# Fitting a nanobody to a DksA/TraR zinc finger protein

The starting design is a nanobody that sets all three binding loops against a largely helical surface. Its target is a DksA/TraR C4-type zinc finger domain-containing protein from the Terrabacteria group.

Target sequence: MEATKISELRRALEQRQTEIQAEVDRMGDEIRSIGQDQGDEKGSLGNHFAEDGTNVTEAERLSTIGDDLREVLAQIEGAIGRLDDGTYGACQRCGKPINPERLEAFPYVAYDIDCQTILERENALRAGR

Starting nanobody: QVQLQESGGGLVQAGGSLRLSCAASGNVLFINAVGWYRQAPGKERELVASIILLGGTNYADSVKGRFTISRDNAKNTVYLQMNSLKPEDTAVYYCAALSPLNTYAPVWSDSSLQYWGQGTQVTVSS

With residues numbered sequentially along each chain, CDR1 lies against the target helices bearing Arg16 and Ile65. CDR2 sits by target Glu104 and Pro107, while CDR3 reaches from target Val72 across the Phe106 loop to Glu120. All structures and binding effects here are computed predictions, not measurements. Each mutant is compared with the baseline, the best design so far.

## 1. What happens with Leu98 to Phe and Pro100 to Arg?

This CDR3 mutant ranks far lower. Leu98 only grazes target Ala105 and Phe106, while Pro100 rests on target Val72 and hydrogen-bonds through its backbone to target Tyr108. The larger replacements may crowd this area, but the model cannot place the mutant reliably.

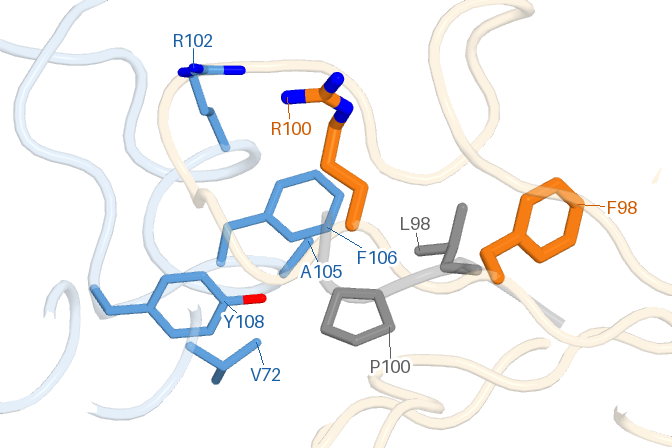
Leu98 to Phe and Pro100 to Arg, overlaid on the baseline pose near target Val72, Phe106 and Tyr108, with old side chains gray, new ones orange and target residues blue. Throughout, dashed lines are the polar contacts of just the one model drawn; the description keeps to bonds found in a majority of the models.

## 2. What do Leu29 to Ile and Leu54 to Gly change?

The ranking hardly moves, and the baseline stays. In CDR1, Ile29 keeps the backbone hydrogen bond to target Arg16 and adds packing against target Glu19 and Leu69. In CDR2, Gly54 gives up target Ala12 and Pro107. Some packing disappears elsewhere too, so gains and losses may cancel.

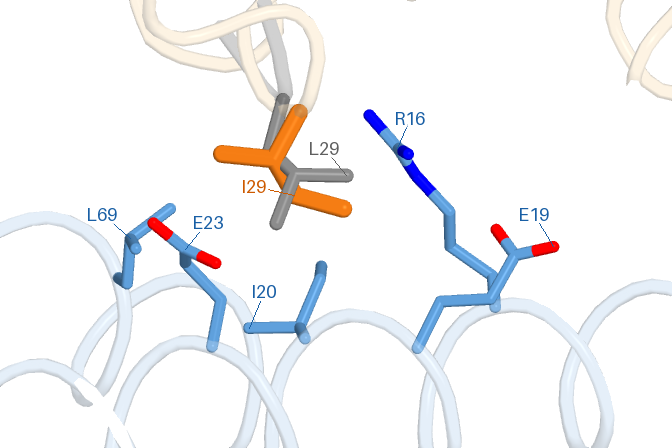
Leu29 to Ile among target Arg16, Glu19, Ile20, Glu23 and Leu69.

## 3. How do Phe30 to Leu and Tyr104 to Asn fare?

The modelled interface improves, making this the new baseline. In CDR1, Leu30 keeps target Leu69 but releases Ile65 and Asp68. In CDR3, Asn104 trades a backbone hydrogen bond to target Thr117 for a hydrogen bond to target Glu120. An amide suits that acidic partner, although either mutation could account for the gain.

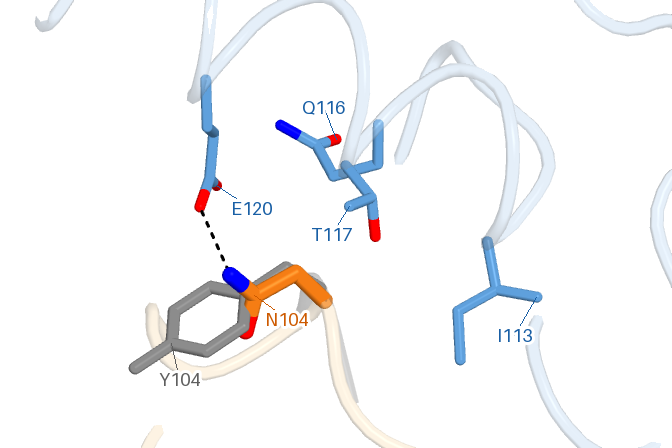
Tyr104 to Asn beside target Thr117 and Glu120.

## 4. What follows from Ile31 to Tyr?

The mutant is less likely to bind, by the model. This CDR1 position loses its backbone hydrogen bond to target Arg16, and binder Asn27 and Leu29 lose packing. Binder Arg71 also ends up near the like-charged target Arg16. The bulky ring may be displacing the loop.

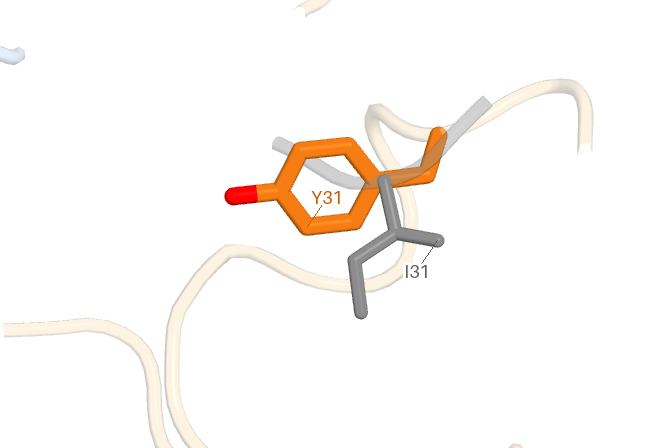
Ile31 to Tyr, with no target residue close enough to show.

## 5. What does Ile52 to Ala do?

It is predicted to stabilize the complex and joins the baseline. The smaller CDR2 side chain still meets target Glu104, and binder Asn32 gains packing against target Phe106. Removing a branched side chain plausibly lets the neighboring loop settle closer.

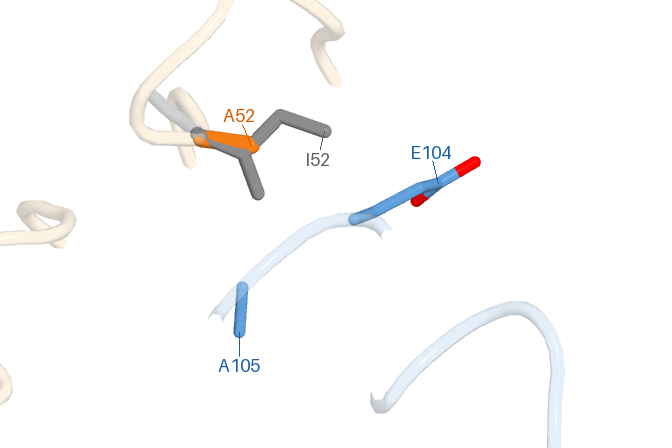
Ile52 to Ala next to target Glu104 and Ala105.

## 6. What about Pro100 to Arg with Leu101 to Tyr?

The modelled interface deteriorates. In CDR3, Arg100 forms a salt bridge with target Glu71 but loses the backbone bond to target Tyr108. Tyr101 hydrogen-bonds to target Asp68 but gives up leucine's packing on target Glu71 and Val72. The new polar links may not repay the loss of proline's rigidity and leucine's fit.

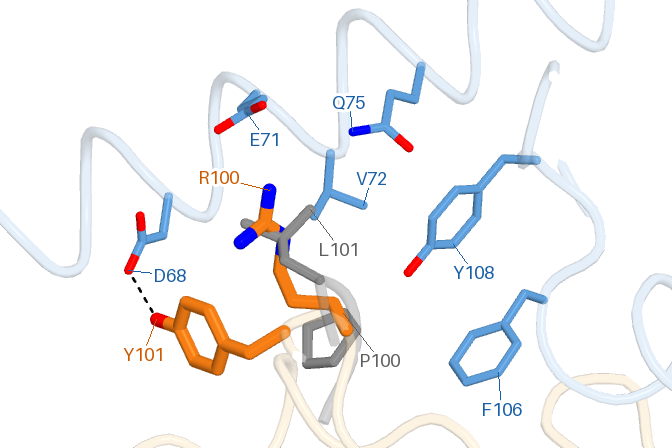
Pro100 to Arg and Leu101 to Tyr near target Asp68, Glu71, Val72 and Tyr108.

## 7. Does Thr103 to Ile make a difference?

The mutant ranks about level, so threonine stays in CDR3. Both residues bond through their backbone to target Arg102 and lean on target Phe106 and Val109, suggesting that the hydroxyl is dispensable. Isoleucine also reaches target Gln116, while binder Pro106 leaves target Ile113.

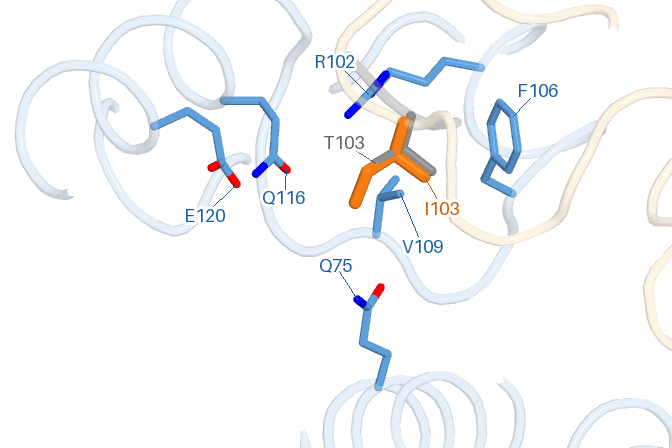
Thr103 to Ile among target Arg102, Phe106, Val109 and Gln116.

## 8. How does Leu53 to Phe compare?

Predicted binding is much the same, and leucine remains. In CDR2, Phe53 adds contact with target Ala12 and Leu13, plus a backbone bond to target Glu104. Binder Asn32, however, trades target Ala105 and Phe106 for a hydrogen bond to Arg16, possibly offsetting those gains.

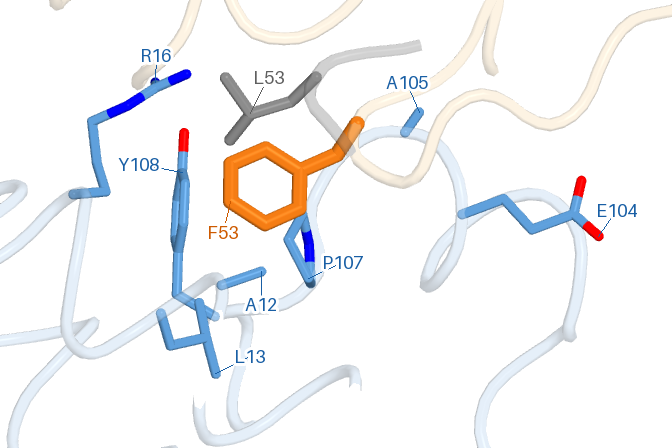
Leu53 to Phe near target Ala12, Leu13, Arg16, Glu104 and Pro107.

## 9. Where does Asn104 to Leu rank?

It roughly ties with the baseline and is set aside. Leucine cannot make the amide's hydrogen bond to target Glu120, but it lies against both that residue and target Gln116, which may compensate.

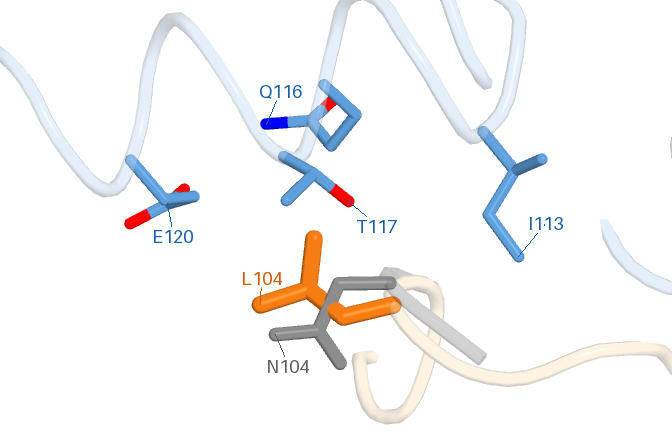
Asn104 to Leu beside target Gln116 and Glu120.

## 10. What comes of Ala33 to Gly?

The mutant ranks higher and becomes the baseline. Neither residue makes lasting contact with the target from this CDR1 position, so the effect is probably indirect. Binder Ala52 and Leu53 now meet target Ala105, and Leu53 bonds backbone to backbone with target Glu104, though some packing is lost elsewhere. Glycine may give CDR2 room to reseat.

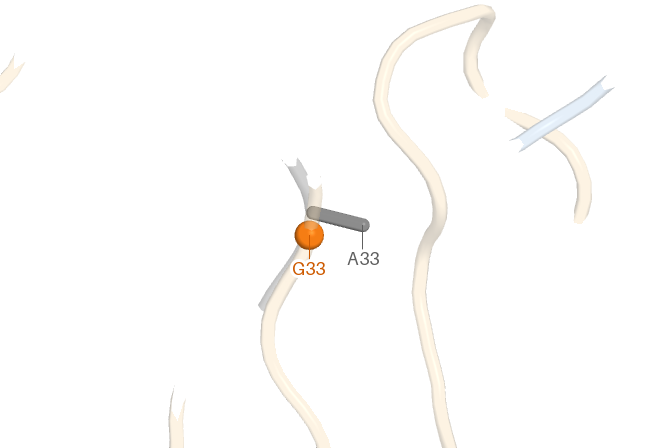
Ala33 to Gly, with no target residue near enough to draw.

## 11. What is the effect of Gly56 to Ala?

The modelled interface is about as favorable as before, so glycine stays. This CDR2 position swaps a backbone hydrogen bond to target Glu104 for packing on the same residue, perhaps an even trade. Binder Trp108 also loses its bond to target Glu101.

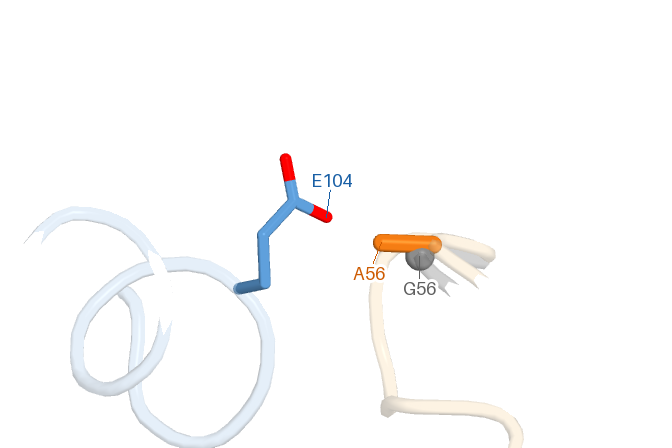
Gly56 to Ala next to target Glu104.

## 12. How does Asn104 to Gly turn out?

By the model, it is about as likely to bind, and the baseline holds. Contact with target Glu120 vanishes with the side chain, while the backbone bond to target Thr117, present again in this baseline, survives. The amide therefore seems inessential.

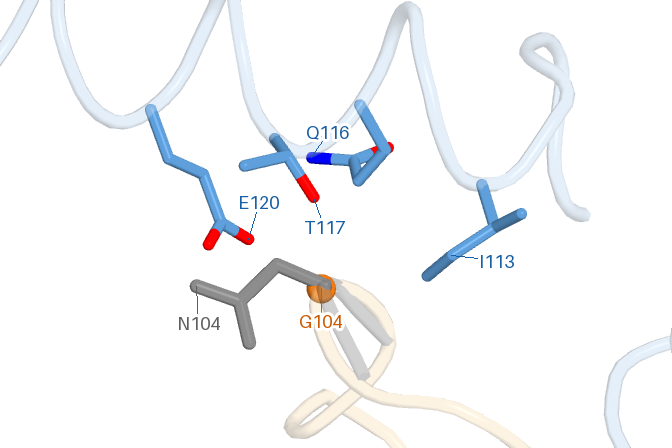
Asn104 to Gly near target Thr117 and Glu120.

## 13. What does Asn27 to Leu change?

The ranking is essentially unchanged, so asparagine stays. This CDR1 residue switches from target Ile65 to Glu23, and binder Leu30 loses target Leu69. The more hydrophobic side chain appears only to redistribute the packing.

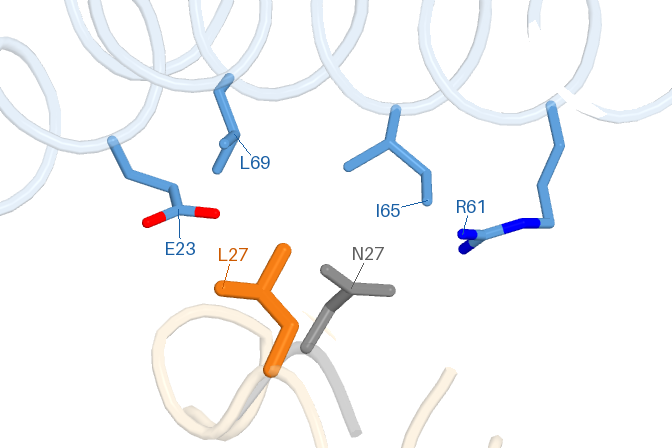
Asn27 to Leu with target Glu23, Ile65 and Leu69.

## 14. What happens with Asn104 to Gln?

The mutant ranks alongside the baseline and is not kept. Gln104 retains the backbone bond to target Thr117 and touches target Glu120 without hydrogen-bonding to it. Together with leucine and glycine, this points to a tolerant position.

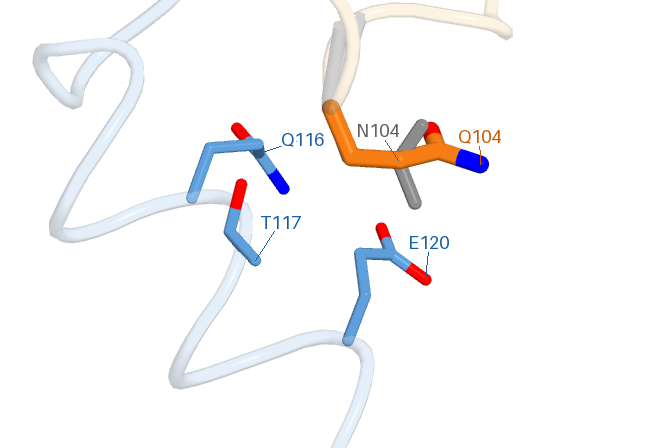
Asn104 to Gln beside target Gln116, Thr117 and Glu120.

## 15. How does Asn58 to Thr fare?

The predicted stability of the complex barely shifts, and the baseline stands. Either polar side chain only brushes target Glu101 from the edge of CDR2, so there is probably little to gain or lose.

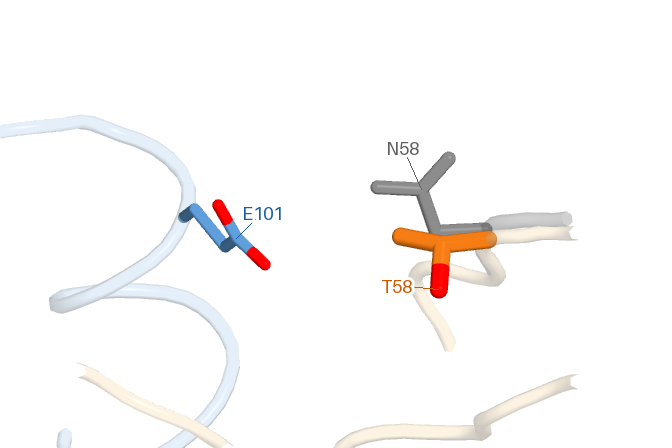
Asn58 to Thr near target Glu101.

## What this target wants

The best design carries Phe30 to Leu, Ala33 to Gly, Ile52 to Ala and Tyr104 to Asn. It ranks far higher than the start, with a confidently predicted interface.

Final nanobody: QVQLQESGGGLVQAGGSLRLSCAASGNVLLINGVGWYRQAPGKERELVASIALLGGTNYADSVKGRFTISRDNAKNTVYLQMNSLKPEDTAVYYCAALSPLNTNAPVWSDSSLQYWGQGTQVTVSS

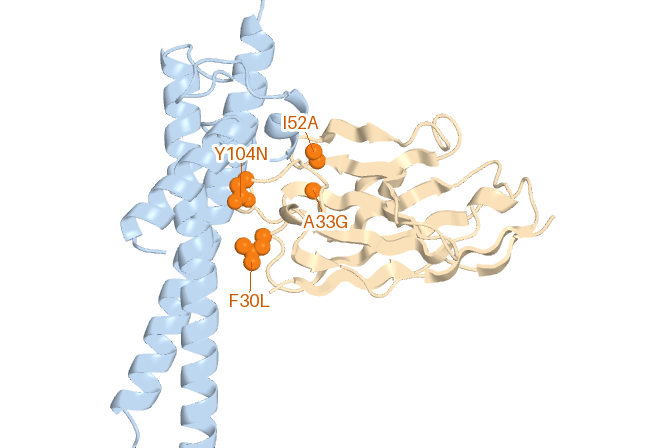
The final complex, with the target pale blue, the binder pale orange and the mutated side chains as orange spheres.

The predictions favor backbone hydrogen bonds surrounded by moderately sized nonpolar side chains. Binder Leu29 and Ile31 bond to target Arg16, the CDR2 backbone to target Glu104, and binder Pro100 and Thr103 to target Tyr108 and Arg102, respectively. Binder leucines 29, 30 and 101 cover the helices, leucines 53 and 54 meet target Pro107, and the amide of binder Asn32 engages target Ala105 and Tyr108.

Small residues are favored at binder positions 33 and 52. Leu30 and Asn104 are favored as a pair, though 104 also accepts leucine, glycine or glutamine. The predictions argue against tyrosine at 31, and against arginine at 100 combined with an aromatic at 98 or 101. Above all, they favor leaving the loops room to settle against the target.